The target is an EVE domain-containing protein from the TACK group.

Target sequence: MNYWTLVGTLDNWMIGIERGVWGVRERARPLWGKVQPGDKVVFYAVKTGVLGYGTVEGKFESREPLWPKEKERGEPIWPLRLKIRVEKVFGEPKKKPAKMLVGFAINKLDPETFREIAR

Starting nanobody, numbered sequentially along the chain: QVQLVESGGGSAQPGGSLRLSCAVSGSIYRIFFMGWFRQAPGKQRELVARISNGGAFINYADSVKGRFTISRDNGWNTVYLQSNSLKPEDSAVYYCNVLDVDTRTGRLYSYWGQGTQVTVSS

Predicted complex (target, then binder):
Amino acid sequence: MNYWTLVGTLDNWMIGIERGVWGVRERARPLWGKVQPGDKVVFYAVKTGVLGYGTVEGKFESREPLWPKEKERGEPIWPLRLKIRVEKVFGEPKKKPAKMLVGFAINKLDPETFREIAR
Amino acid sequence: QVQLVESGGGSAQPGGSLRLSCAVSGSIYRIFFMGWFRQAPGKQRELVARISNGGAFINYADSVKGRFTISRDNGWNTVYLQSNSLKPEDSAVYYCNVLDVDTRTGRLYSYWGQGTQVTVSS
């Protein structure tokens, strides 16, 4: 079981959480390929903080537009998808733990840091 | 059902001030964020300011930073935007936005006010 931080904007997370789906760009394929069903994920919104967490249920590729910028273009921007069971959305966003990496679309997350977020 | 009641819009001179308010009532779970977006003719709706439930996270658009201040009351059902040093570029329809979350299921609900016009003369 691995733990990951998924990074995006608040507006995209509103849709992703509602639909139980996240998407990343083709350049993230190496890390997306390491994510497996059963892995835990943290929802991080840039300039906002940690929104919640969930469990990966599956992976798939899709060219169907889902987020506003994709719908404006008529083509996918984030074709590498994760199906996510949303377990918790916090009543207030949490501050990012200092050691949590957010530099990529998908970041490896330390299990102890995940447990601290999920407490 | 959820109601958003906006007030405080209107006309101002350059350098003037307006205070927008938005009161939220109805069947809400737990407000996650409250704030304002604005839309000028021919432009996309843009974030102006938003504040989290506990007040710990505040975002401002770069164009308003240092001039606008978002705040909320202790009751959590009213959000304010103190809009100082107004410029003609601030002229737009301002929309109150509330993001409500059912923390048991993870569902999010986004509610929008009908909008209030802010006009700053050139």

All structures and outcomes here are computed predictions, not experimental measurements.

Q: The first step is G to S at position 54, in the binder's CDR2, where glycine makes a backbone hydrogen bond to the target's E92. What does serine do?

A: Predicted affinity is higher. Serine keeps the backbone bond and adds a side-chain hydrogen bond to E92, probably because its hydroxyl suits the carboxylate. Although the binder's F32 loses contact with the target's V89, this design becomes the template.

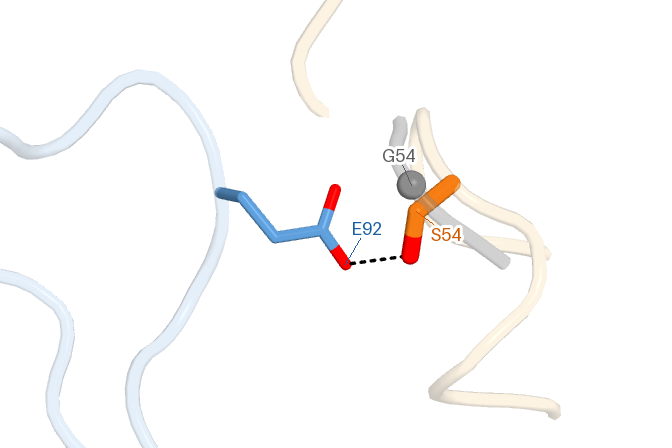
G to S at position 54 beside E92, with the old side chain gray, the new one orange and target residues blue. These views use one predicted model apiece and draw its polar contacts as dashes; some don't hold up in repeat predictions, and the text doesn't count them.

Q: What follows from F to L at position 32, R to Y at 50, N to S at 59 and T to Y at 103? F32 lies against the target's L51 and G91 to P93, while R50 meets its L10 and forms a salt bridge with its D11. N59 and T103 only graze the target.

A: There is a large predicted loss, and no reliable pose emerges. Removing the aromatic ring or the salt bridge could contribute, but the substitutions cannot be separated.

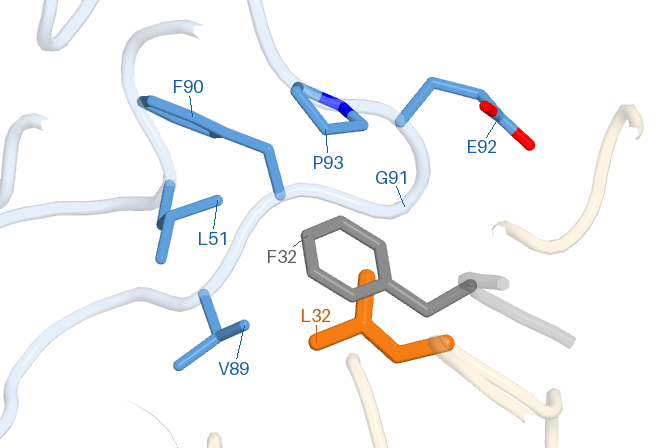
F to L at position 32, with the target's L51 and V89 to P93.

Q: The binder's F57, in CDR2, rests on the target's T48, P93 and K95. How does F to R at position 57 fare?

A: The modelled interface deteriorates sharply, leaving the binder's placement uncertain. This template may rely on the ring's flat surface, which a flexible side chain does not readily replace.

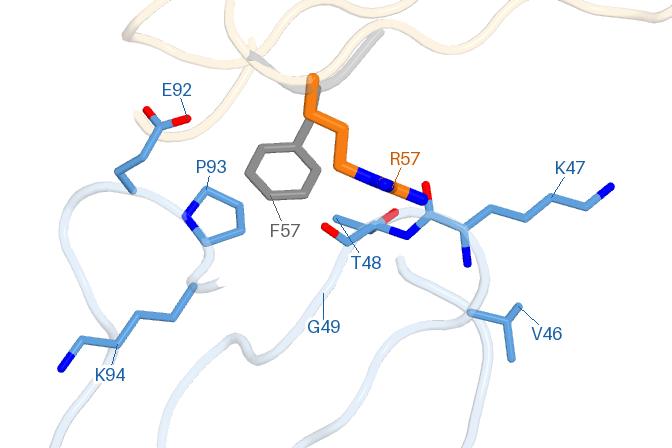
F to R at position 57, overlaid on the template's pose near the target's T48, P93 and K94.

Q: Next come R to Q at position 30, S to G at 52, F to I at 57 and N to D at 59. R30 hydrogen-bonds to the backbone of the target's G91, and S52 to its E92. F57 covers the target's T48, P93 and K95, while N59 brushes its K47 and T48. What happens?

A: The combination is expected to hurt badly, and it yields no dependable pose. Giving up hydrogen-bonding groups together with the ring is a plausible cause.

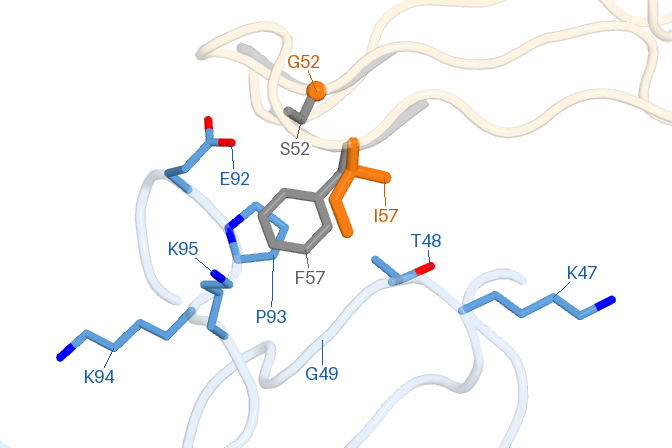
F to I at position 57 and S to G at 52, overlaid on the template's pose by the target's T48 and E92 to K95.

Q: What about R to T at position 30, S to H at 54, F to R at 57 and L to Y at 99? The old residues contact the target at G91, E92, the T48/P93/K95 patch and M14, respectively.

A: Predicted affinity is about unchanged, so the template stays. T30 hardly reaches the target's G91, H54 keeps the backbone bond to E92, and Y99 still meets M14. R57 lies on the target's T48 and P93 and hydrogen-bonds to the T48 backbone. Arginine can therefore fit here, depending apparently on the rest of the binder.

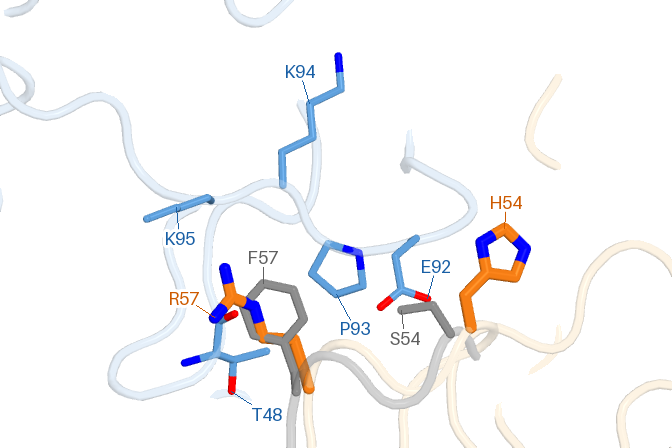
F to R at position 57 and S to H at 54, with the target's T48 and E92 to K95.

Q: This step combines I to Y at position 31, F to Q at 57, T to W at 103 and R to N at 107. I31 and T103 skim the target around G91, F57 sits on its T48, P93 and K95, and R107 has no lasting partner. What is the result?

A: Predicted affinity is far lower, with no trustworthy pose. Losing the ring at 57 may be responsible, though the bulky newcomers could also crowd the interface.

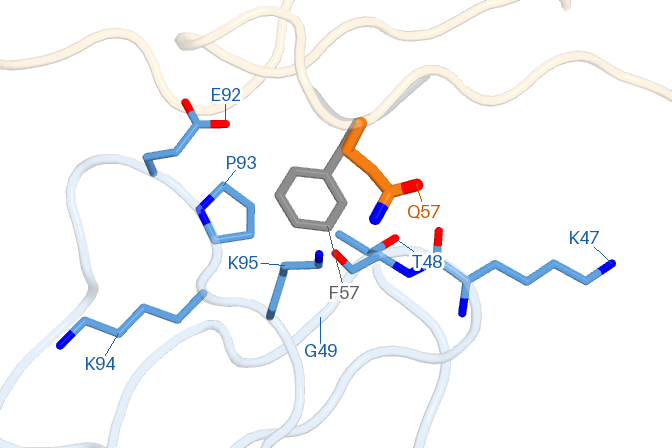
F to Q at position 57, overlaid on the template's pose near the target's T48 and E92 to K95.

Q: Consider I to V at position 31, S to G at 52, A to Y at 56 and F to T at 57. I31 grazes the target's G91, S52 bonds to its E92, A56 brushes E92, and F57 covers the patch around P93. How does the design respond?

A: The modelled interface deteriorates greatly, and the pose is unresolved. Again the hydroxyl at 52 and the ring at 57 disappear together, so neither can be singled out.

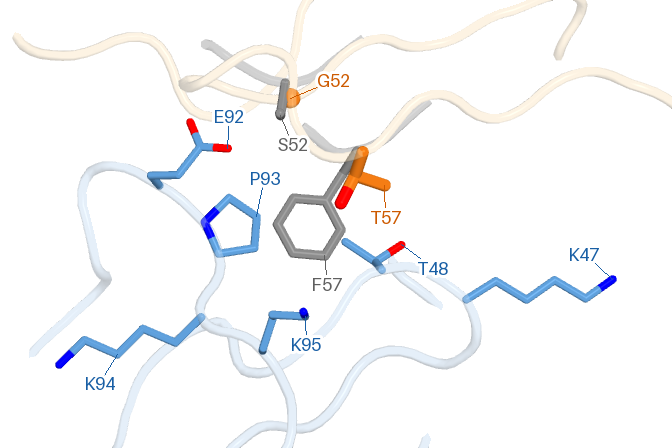
F to T at position 57 and S to G at 52, overlaid on the template's pose by the target's T48, E92 and P93.

Q: The binder's N53, in CDR2, makes a backbone hydrogen bond to the target's E92. What does N to S at position 53 do?

A: It is expected to hurt. Serine retains the backbone bond and adds a side-chain bond to E92, so the contacts do not explain the result. An extra hydrogen bond is no guarantee of improvement.

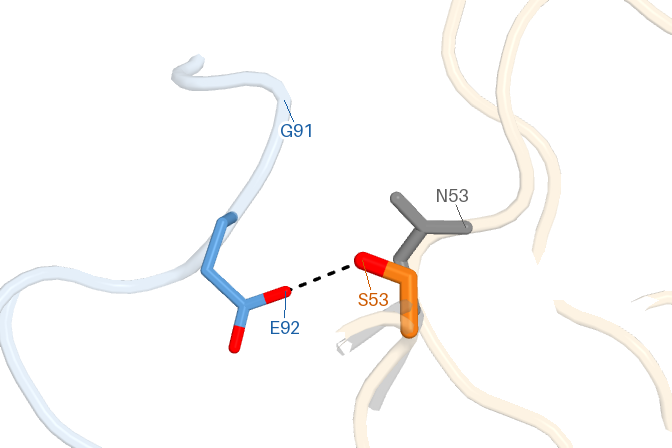
N to S at position 53, beside the target's G91 and E92.

Q: What comes of I to V at position 31, F to A at 33, S to T at 52 and T to N at 105? F33 leans on the target's L10, T48 and P93, and S52 bonds to its E92. I31 skims the target's G91, and T105 has no regular contact.

A: The outcome is a predicted loss. A33 makes no stable contact, T52 rests on the target's P93 instead of bonding to E92, and the binder's N53 loses its backbone bond to E92. Reduced packing and a disturbed grip on that glutamate probably both matter.

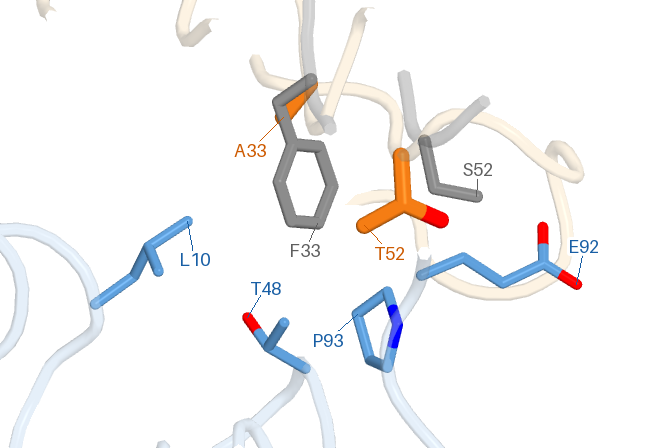
F to A at position 33 and S to T at 52, with the target's L10, T48, E92 and P93.

Q: The binder's R107, in CDR3, has no persistent target contact. Does R to K at position 107 matter?

A: Predicted affinity is lower, and the pose becomes uncertain. The positive charge is preserved, and the template's contacts offer no explanation.

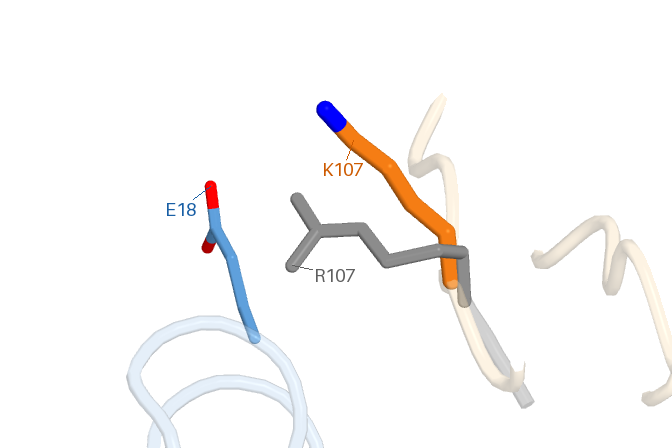
R to K at position 107, overlaid on the template's pose near the target's E18.

Q: How does F to M at position 57 fare, replacing the ring that lies on the target's T48, P93 and K95?

A: A large predicted loss follows, without a credible pose. Hydrophobicity alone seems insufficient, perhaps because methionine offers neither a flat face nor a hydrogen-bond donor.

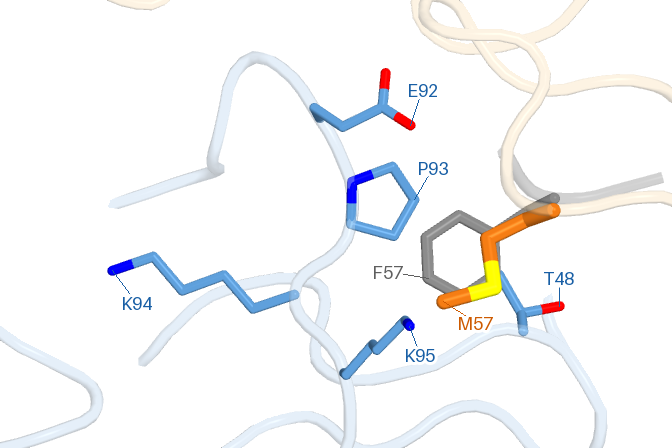
F to M at position 57, with the target's T48 and E92 to K95.

Q: The binder's S54 bonds to the target's E92 through both backbone and side chain. What happens with S to D at position 54?

A: Predicted affinity is much lower, and no convincing pose is found. Glycine, serine and histidine are all accommodated here, so repulsion between aspartate and E92 is the likely cause.

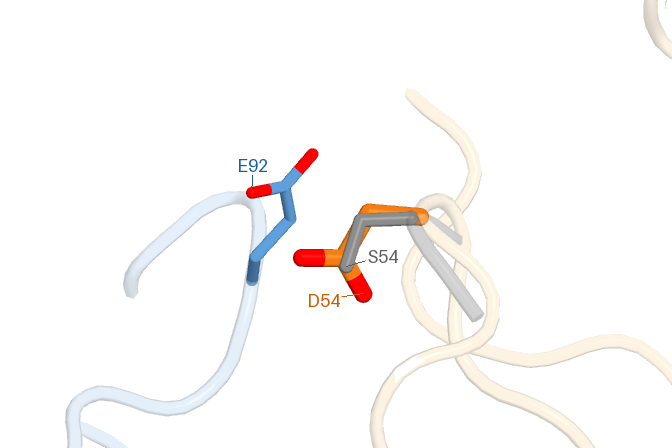
S to D at position 54, beside the target's E92.

Q: The binder's I31, in CDR1, only brushes the target's G91. What does I to Q at position 31 bring?

A: The modelled interface deteriorates, and the placement is doubtful. So faint a contact explains little, though isoleucine might support the loop's shape.

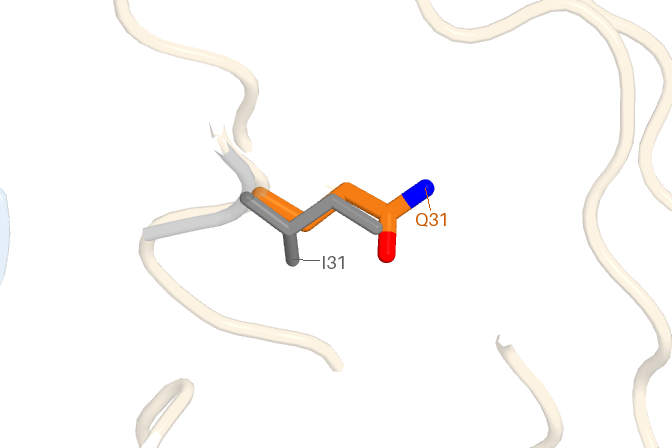
I to Q at position 31, with no target residue close enough to be drawn.

Q: Now take F to L at position 33, A to R at 56, G to P at 106 and L to I at 108. F33 contacts the target's L10, T48 and P93, while A56 grazes its E92. In CDR3, G106 skims the target's I17 and V89, and L108 rests on I17. What is the effect?

A: There is a predicted gain, and this design becomes the template. P106 settles against the target's V86 and V89, I108 against M14 and V89, and the binder's L99 reaches L10. L33 keeps only P93, R56 finds no steady partner, and R50 loses its salt bridge to the target's D11. Better nonpolar packing by CDR3 plausibly outweighs these losses, although no substitution is isolated.

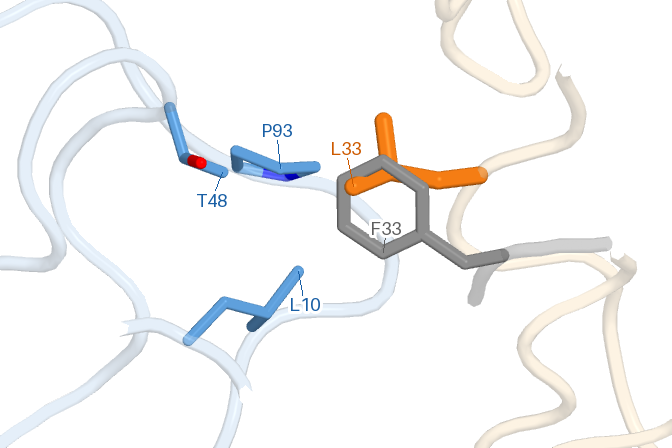
F to L at position 33, with the target's L10, T48 and P93.

Q: What about N to S at position 53, S to G at 54, F to R at 57 and R to S at 104? N53 and S54 bond to the target's E92, F57 now rests only on its T48, and R104 has no settled contact.

A: Predicted affinity holds about level, and the template is retained. S53 bonds to the target's E92 through its side chain, and G54 only through its backbone. R57 bonds to the target's T48 backbone and meets P93, possibly offsetting the lost bonds to E92.

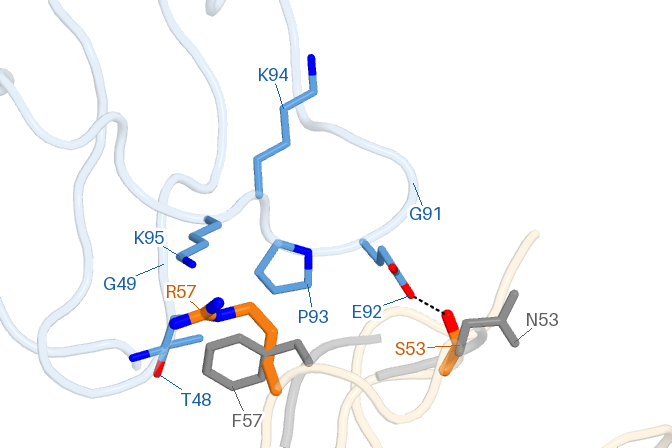
F to R at position 57 and N to S at 53, with the target's T48 and G91 to K95.

Q: What results from L to E at position 33, R to L at 50, N to D at 59 and L to M at 99? L33 sits on the target's P93, R50 grazes its L10, N59 bonds to its K47 backbone, and L99 covers its L10 and M14.

A: These substitutions are expected to hurt severely, and no reliable pose remains. A carboxylate beside the target's nonpolar P93, close to E92, is one suspect among several.

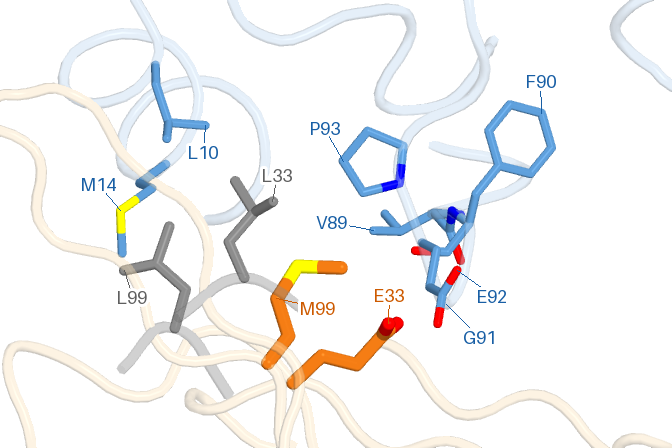
L to M at position 99 and L to E at 33, with the target's L10, M14 and V89 to P93.

Q: What does F to R at position 57 do alone in the present template, where the ring touches only the target's T48?

A: The modelled interface improves, and the substitution is kept. R57 hydrogen-bonds to the target's T48 backbone and stretches along P93, K94 and K95. The same substitution caused a large predicted loss earlier, when the ring had more contacts to surrender, which may explain the reversal. The result also suggests that the previous step pairing R57 with S53, G54 and S104 masked its benefit.

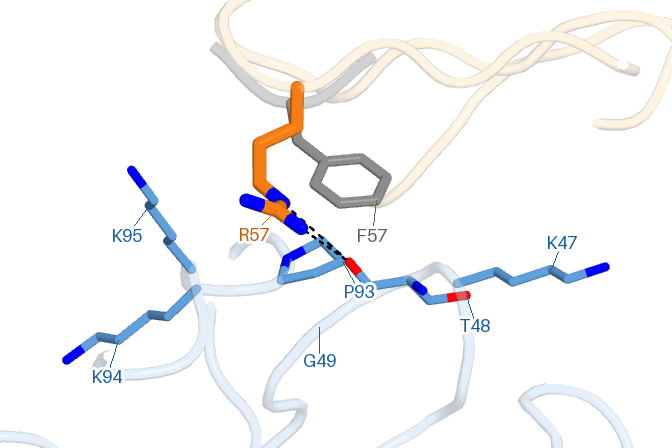
F to R at position 57, with the target's T48 and P93 to K95.

This last design is the best overall, with a confidently modelled interface and far higher predicted affinity than the start. It carries the substitutions to L33, S54, R56, R57, P106 and I108.

Final sequence: QVQLVESGGGSAQPGGSLRLSCAVSGSIYRIFLMGWFRQAPGKQRELVARISNSGRRINYADSVKGRFTISRDNGWNTVYLQSNSLKPEDSAVYYCNVLDVDTRTPRIYSYWGQGTQVTVSS

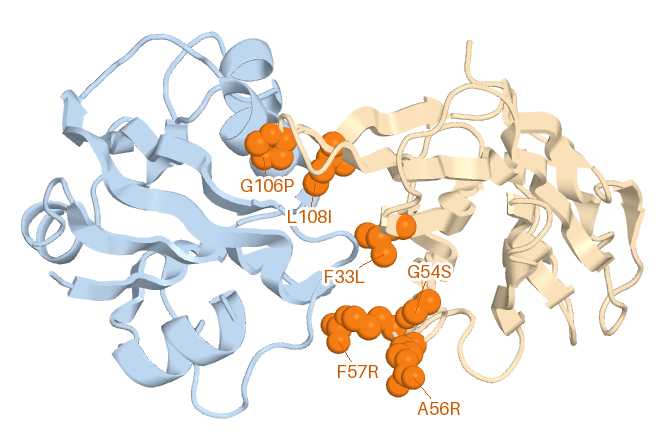
The final complex, with the target pale blue, the binder pale orange and side chains that differ from the start as orange spheres.

The predictions favor a binder that grips the target's G91 to K95 loop. Binder positions 52 to 54 hydrogen-bond to the target's E92, with serine, asparagine and serine preferred, while the binder's F32 and L33 pack against P93. Position 57 appears to need an aromatic ring or, in a suitable background, an arginine that reaches the target's T48 backbone.

In CDR3, the models favor nonpolar L99, P106 and I108 against the target's L10, M14, V86 and V89. They also favor keeping the binder's I31 and R107, the latter forming a salt bridge with the target's E18 in the final design. They argue against acidic side chains near the target's E92, methionine at binder position 57, and assuming that a substitution behaves alike in every template.